Editing a nanobody against a Prevotellaceae response regulatory domain

The target is a response regulatory domain-containing protein from Prevotellaceae.

Target sequence: MEKYKVLIVDDIPDNINMITEMIKDFDLDVKTTNGGKEAIELVESFKPNIILLDLMMPGVNGWDVIDYVRSKYSKTDIAIIVVSLLSNKDNIDECYELGVNDYIIKPVLKARLTSSLDAHLKNIARNAKTADVSSQN

Starting nanobody, numbered sequentially rather than by an antibody scheme: EVQLVESGGGLVQPGGSLTLSCAASGSISSFNKMAWYRQAPGKKRELVAGIGRYGKLNYMDSVKGRFTISRDNAKNSVYLQMNSLRAEDTAVYYCAAINYSSLGTLEYWGQGTLVTVSS

Predicted structure:
């Protein structure tokens, strides 16, 4: 495995395309889905390091995806970056209580998204190096 | 719409245990979160414990290790097992069902059940 894995979840294809374009310069293995049910399945089959997650989807929504991931994986196992139109403090605070790593309010600014992604990729790389040292000991 | 009815409250000595129950008038499996809140006289209502549709648990720090939230979707019921009760746990306890949607957060509340911890 050479590339870190990112899963993009948004029910609107234009949003997926925009986010994909914004992160194209990162050397990543990227999968996309437009539904929360498939997103949950991809957590297990694709095993993403980072999920870029819209909250507002019909059926299985983004809060369900957070709930599923955090029932099994910690914030350091899988990073969740919410990307959402919802901007009120209560929604943001609730997502952090549920265990998200970052929250980006739409419309997405490239600088904001890439800064968040870069920070979490660096955290993942640092944790991998720490794990290698520990396993040698 | 769903109606929630709490039961199991009462008077208990410090160190004692109680099990609170919340019976729902309909399916609870479709809600994003089921939760217990409490409110002591003169204080703000505070989250005690929550359980997500897919099993994510959260507890306030002061009850962690003492309280356990659980759910039974077949019985449309939510439970709060309270062990090692302290005087500061005295409050009215409320069951809540919570959905998140494009129209905002929808909350359904029970009427509450009183828990009194006193020697």
């Amino acid at each position: 495995m050479e590339k870190y894995k990112v899963l993009i979840v948004d029910d609107i294809p234009d949003n997926i395309n925009m986010i994909t374009e914004m992160i194209k310069d990162f050397d990543l293995d990227v999968k996309t889905t437009n539904g929360g049910k498939e997103a949950i399945e991809l957590v297990e089959s694709f095993k993403p390091n980072i999920i870029l997650l819209d909250l507002m989807m019909p059926g299985v929504n983004g809060w369900d995806v957070i709930d599923y991931v955090r029932s099994k994986y910690s914030k350091t196992d899988i990073a969740i970056i919410v990307v959402s139109l919802l901007s009120n403090k209560d929604n943001i605070d609730e997502c952090y209580e549920l265990g998200v790593n970052d929250y980006i309010i739409k419309p997405v600014l490239k600088a904001r998204l890439t800064s968040s992604l870069d920070a979490h990729l660096k955290n993942i790389a640092r944790n991998a190096k720490t794990a290698d040292v520990s396993s040698q000991n | 719409e769903v109606q929630l009815v709490e039961s199991g409250g009462g008077l208990v000595q410090p160190g004692g245990s109680l099990t609170l129950s919340c019976a729902a008038s309909g399916s609870i499996s479709s809600f994003n979160k089921m939760a217990w809140y409490r409110q002591a006289p003169g204080k703000k209502r505070e989250l005690v414990a929550g359980i997500g549709r897919y099993g994510k648990l959260n507890y306030m720090d002061s009850v962690k290790g003492r309280f356990t939230i659980s759910r039974d979707n077949a019985k449309n019921s939510v439970y709060l097992q309270m062990n090692s009760l302290r005087a500061e746990d005295t409050a009215v306890y409320y069951c809540a069902a919570i959905n998140y949607s494009s129209l905002g957060t929808l909350e359904y509340w029970g009427q509450g059940t009183l828990v009194t911890v006193s020697s």

All structures and outcomes here are computed rather than measured, with each effect drawn from a comparison of predicted interfaces.

The first candidate, with G52H and K56R in CDR2, is predicted to bind far worse than the starting design. In that design, binder Gly52 grazes target Asp67, while binder Lys56 makes a backbone hydrogen bond to it and lies against target Asp67 and Arg70. The candidate cannot be placed reliably, so crowding near the aspartate is only a possible explanation.

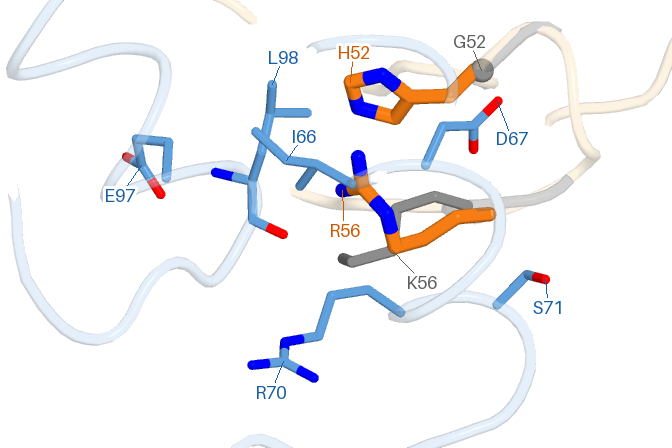
G52H and K56R overlaid on the earlier pose near target Asp67 and Arg70, with old side chains gray, new ones orange and target residues blue. Throughout, dashed lines are the polar contacts of just the one model drawn; the text follows the consensus of the predictions, so the two can differ.

After R53L and K56H, also in CDR2, predicted affinity is greatly reduced. Binder Arg53 ordinarily forms a salt bridge with target Asp64 and a backbone hydrogen bond to target Asp67. No dependable pose emerges, but leucine and a mostly neutral histidine remove two positive charges beside these aspartates, which plausibly weakens the attraction.

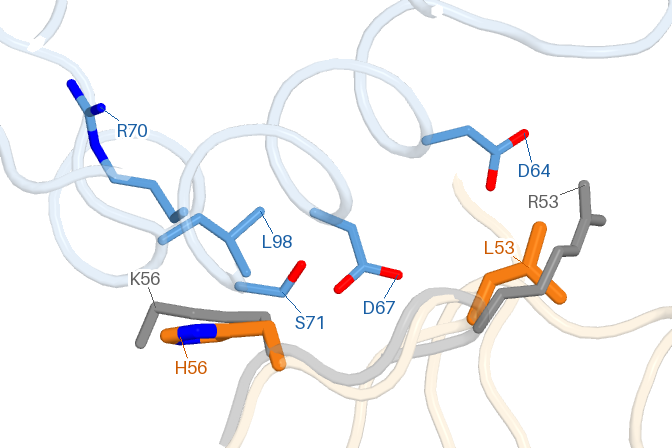
R53L and K56H overlaid on the earlier pose near target Asp64, Asp67 and Arg70.

The binder is next modified through K33I in CDR1 and Y100R in CDR3, and its predicted affinity falls. In the starting design, binder Lys33 only brushes target Glu94, whereas binder Tyr100 rests against target Trp63 and Glu94 and hydrogen-bonds to the latter. Losing the aromatic ring may be the cost, although the new contacts are too uncertain to read.

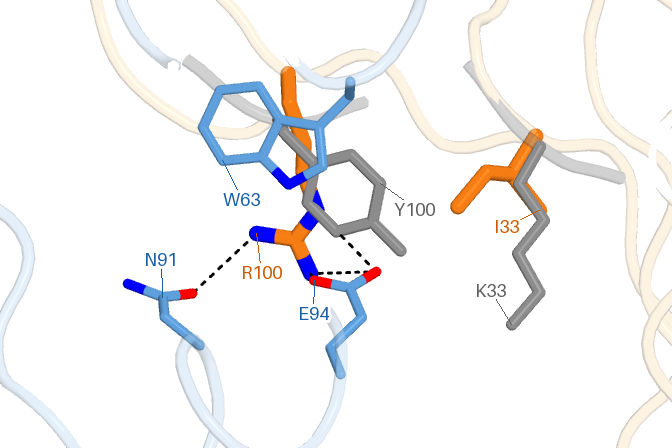
K33I and Y100R beside target Trp63, Asn91 and Glu94.

The candidate with N32Q in CDR1 and K56G in CDR2 looks, in prediction, like a better binder than the starting design. Binder Gln32 keeps the hydrogen bonds to target Asn61 and Asp64 and, one carbon longer, also presses against Asp64, while binder Arg53 loses its own packing there. Binder Gly56 gives up the lysine's packing on target Asp67 and Arg70 but retains the backbone hydrogen bond. Either the longer reach or a more pliable loop could explain the gain. Both edits are carried forward.

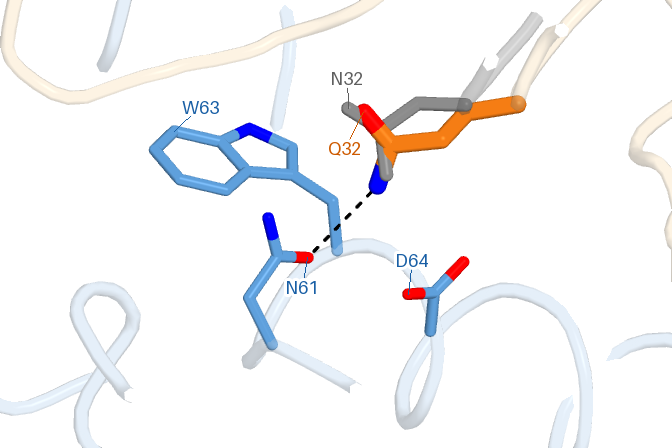
N32Q beside target Asn61, Trp63 and Asp64.

Following R53H in CDR2 and S102I in CDR3, computed affinity is reduced relative to the best design so far. Binder His53 preserves the backbone hydrogen bond to target Asp67 but loses the salt bridge to target Asp64. Binder Ile102 lies against target Met56, as the serine does. The missing charge pair is the likelier cause, though the edits are not tested apart.

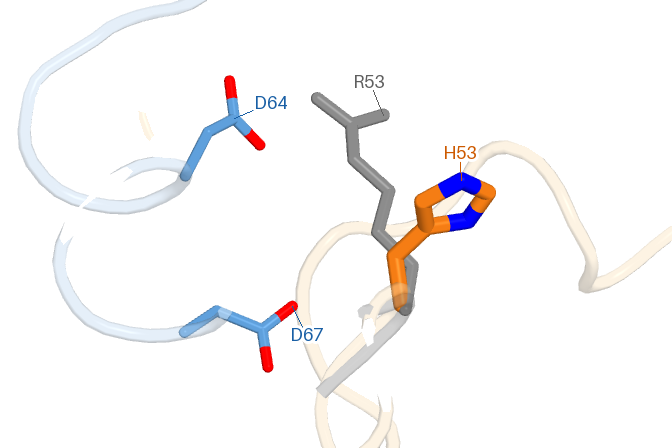
R53H beside target Asp64 and Asp67.

When CDR2 is modified through Y54F and G55Q, predicted affinity falls. Binder Phe54 still sits against target Ile40, Asp64, Asp67 and Tyr68, and both edited positions keep their backbone hydrogen bonds to Asp67. What disappears is the backbone hydrogen bond between binder residue 54 and target Ser71. This suggests that ring packing is only part of what tyrosine offers, although the glutamine may carry a cost of its own.

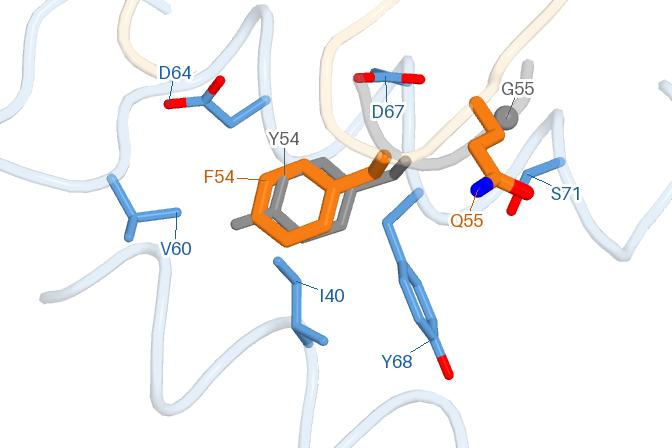
Y54F and G55Q among target Ile40, Asp64, Asp67, Tyr68 and Ser71.

The G55Q and G56H candidate is modelled as a far worse binder than the best design so far. Both binder glycines make backbone hydrogen bonds to target Asp67, and their replacement leaves no trustworthy pose. Glycine permits backbone angles that other residues resist, so the loop may lose a shape it needs. Since G55Q keeps its bond when paired with Y54F, suspicion falls on the histidine or on losing both glycines together.

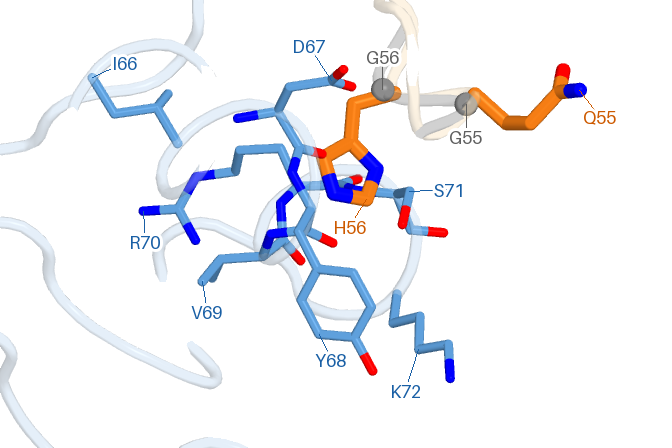
G55Q and G56H overlaid on the earlier pose near target Asp67, Arg70 and Ser71.

Expected affinity after G56R in CDR2 and S101K in CDR3 is sharply reduced. Before the edits, binder Gly56 bonds through its backbone to target Asp67, and binder Ser101 scarcely reaches target Trp63. The candidate's placement is unresolved, so no new contact explains the result. Adding positive charge is apparently not enough to suit this acidic surface.

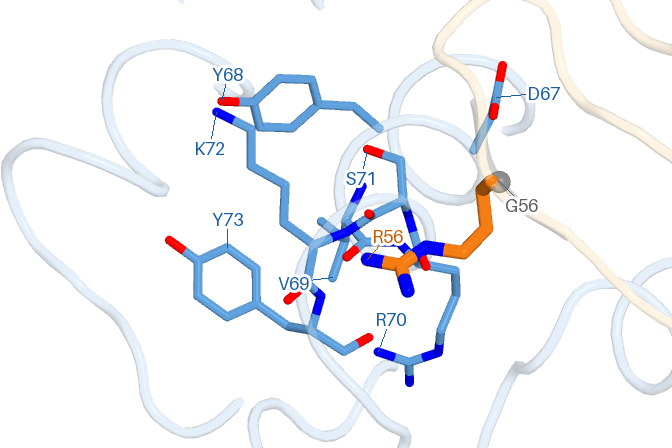
G56R overlaid on the earlier pose near target Asp67, Arg70, Ser71 and Lys72.

With CDR2 altered through G52A and Y54N, predicted affinity falls steeply. Binder Tyr54 normally spreads across target Ile40, Asp64, Asp67 and Tyr68, an area that a small amide is unlikely to cover. Alanine also adds a methyl group where binder Gly52 approaches target Asp67. Either could be harmful, and there is no credible pose to distinguish them.

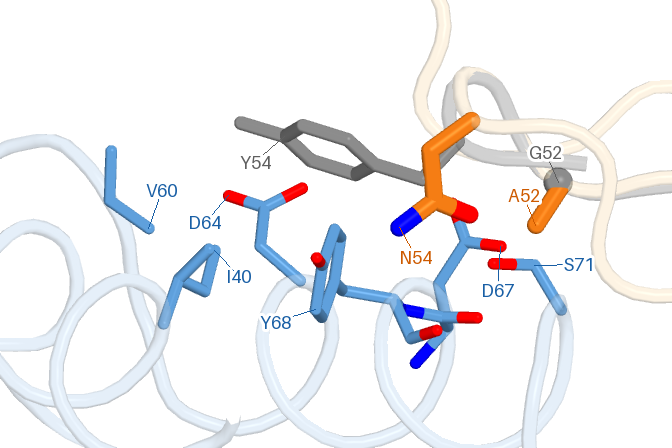
G52A and Y54N overlaid on the earlier pose near target Ile40, Asp64, Asp67 and Tyr68.

The candidate carrying K33R in CDR1 and N58Q in CDR2 is predicted to be a better binder than the best design so far. In that design, binder Lys33 forms a salt bridge with target Glu94, and binder Asn58 skims target Glu97. In the candidate the bridge is absent, and binder Arg33 and Gln58 both settle against target Leu98. Their longer side chains may cover this hydrophobic residue more fully. Both edits are kept.

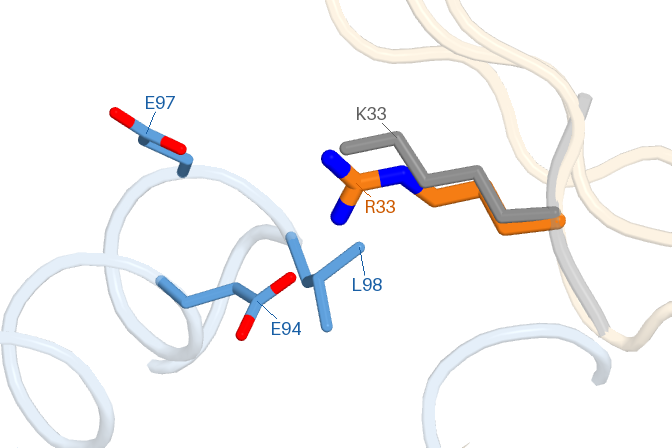
K33R beside target Glu94, Glu97 and Leu98.

After G55R in CDR2 and Y100R in CDR3, modelled affinity is reduced. Binder residue 55 is only marginally in contact with target Asp67 and Ser71 here, whether glycine or arginine. Binder Arg100 keeps the backbone hydrogen bond to target Asn61 and the contact with target Trp63, and exchanges packing on target Glu94 for a salt bridge. A charge pair must pay for shedding water and may be a poor trade for the ring, though loss of the glycine could also matter.

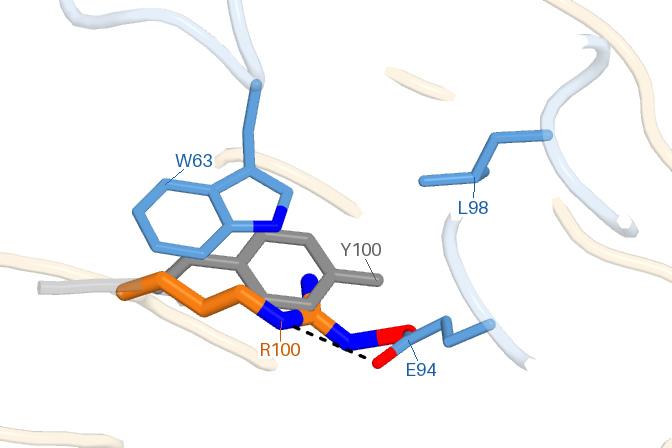
Y100R beside target Trp63, Glu94 and Leu98.

The binder is then modified through Q32N and Q58N, restoring two original asparagines, and its predicted affinity holds about steady. Binder Asn32 retains the hydrogen bond to target Asp64 but loses the packing there and the bond to target Asn61. Binder Asn58 still reaches target Leu98. Unless these edits offset each other, amide length matters little, which hints that K56G and K33R contribute more to the earlier gains than their partners. The best design so far keeps its glutamines.

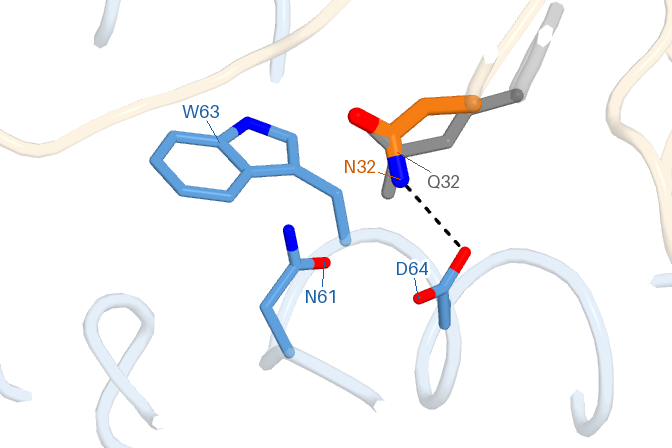
Q32N beside target Asn61, Trp63 and Asp64.

The R53G and G55V candidate is computed to be a much poorer binder than the best design so far. Glycine removes the side chain that pairs binder Arg53 with target Asp64, while valine puts a branched residue into CDR2 close to target Asp67 and Ser71. Lost attraction and a distorted loop are both reasonable inferences, but the binding arrangement remains uncertain.

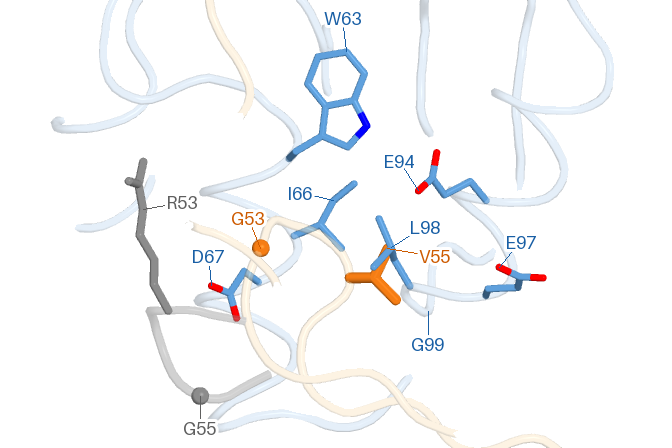
R53G and G55V overlaid on the earlier pose near target Trp63, Asp67 and Leu98.

Predicted affinity after S102G and T105I, both in CDR3, is improved. Binder Ser102 rests on target Met56, whereas glycine only grazes target Met56 and Leu86. Binder Thr105 hardly meets target Glu94, whereas isoleucine lies against target Asp90 and Glu94. Acidic side chains have nonpolar carbons on which isoleucine can rest, so added packing may explain the gain, as may extra loop freedom from the glycine. Both edits are carried forward.

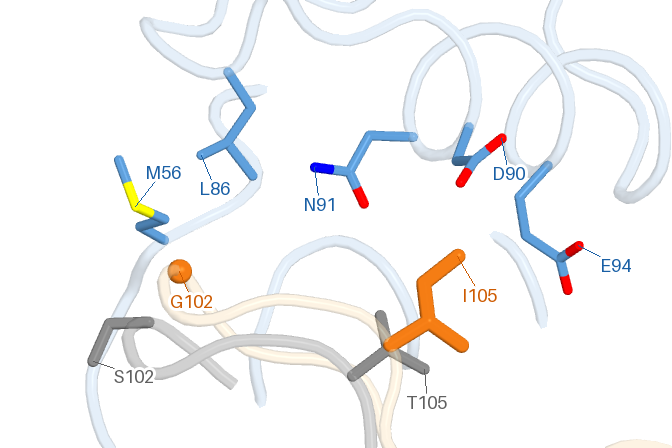
S102G and T105I among target Met56, Leu86, Asp90 and Glu94.

When the binder is changed through R53T and G55Q, its expected affinity falls a long way. In the best design so far, binder Arg53 pairs with target Asp64, and both it and binder Gly55 make backbone hydrogen bonds to target Asp67. The candidate has no convincing pose, but a short, neutral threonine cannot supply the salt bridge. That loss is shared by the leucine, histidine and glycine edits at this position and probably contributes.

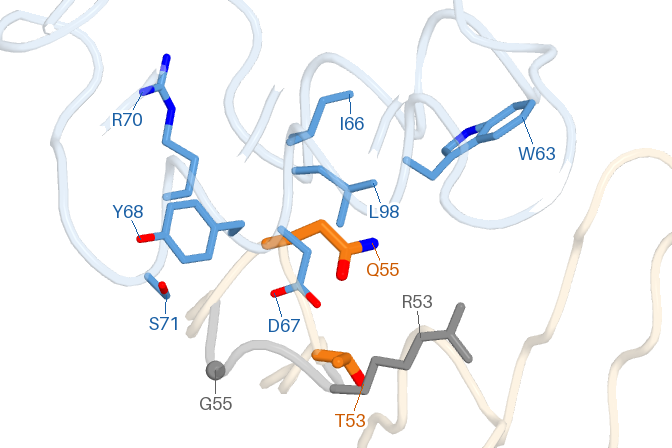
R53T and G55Q overlaid on the earlier pose near target Trp63, Asp67, Arg70 and Ser71.

The best design overall combines N32Q, K33R, K56G, N58Q, S102G and T105I. It is predicted to bind far better than the starting nanobody, and its interface is modelled with confidence.

Final sequence: EVQLVESGGGLVQPGGSLTLSCAASGSISSFQRMAWYRQAPGKKRELVAGIGRYGGLQYMDSVKGRFTISRDNAKNSVYLQMNSLRAEDTAVYYCAAINYSGLGILEYWGQGTLVTVSS

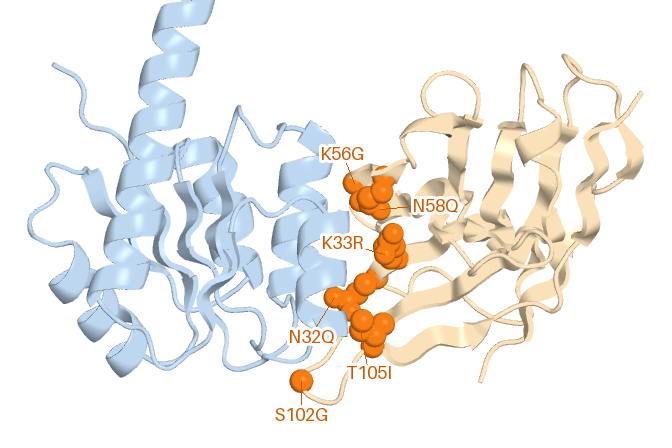
The whole final complex, with the target pale blue, the binder pale orange and side chains that differ from the start as orange spheres.

The predictions favor a binder whose CDR2 fits closely around target Asp64 and Asp67, though paired edits make each positional preference an inference. Binder Arg53 supplies the positive charge for target Asp64, and binder Tyr54 lays a ring against target Ile40 and Tyr68 while bonding to target Ser71. Binder residues 53 to 56 all make backbone hydrogen bonds to target Asp67, with glycine favored at 55 and 56, as it is at neighboring 52.

Around this core, the predictions favor an amide at binder position 32, facing target Asn61 and Asp64, and tyrosine at 100, against target Trp63 and Glu94. Binder Arg33 reaches both target Leu98 and, in the final complex, target Glu94 through a salt bridge. An amide at binder position 58 also covers target Leu98, and the binder's unedited framework Leu47 meets target Glu97. Binder Ile105, accompanied by Gly102, extends the packing to target Asp90.

The predictions disfavor candidates that replace binder Arg53, Tyr54 or Tyr100, add side chains at 52 or 55, or put histidine or arginine at 56, even though lysine is accommodated there. On this acidic surface they favor well-placed charges, aromatic packing and a glycine-rich CDR2 over simply adding positive charge.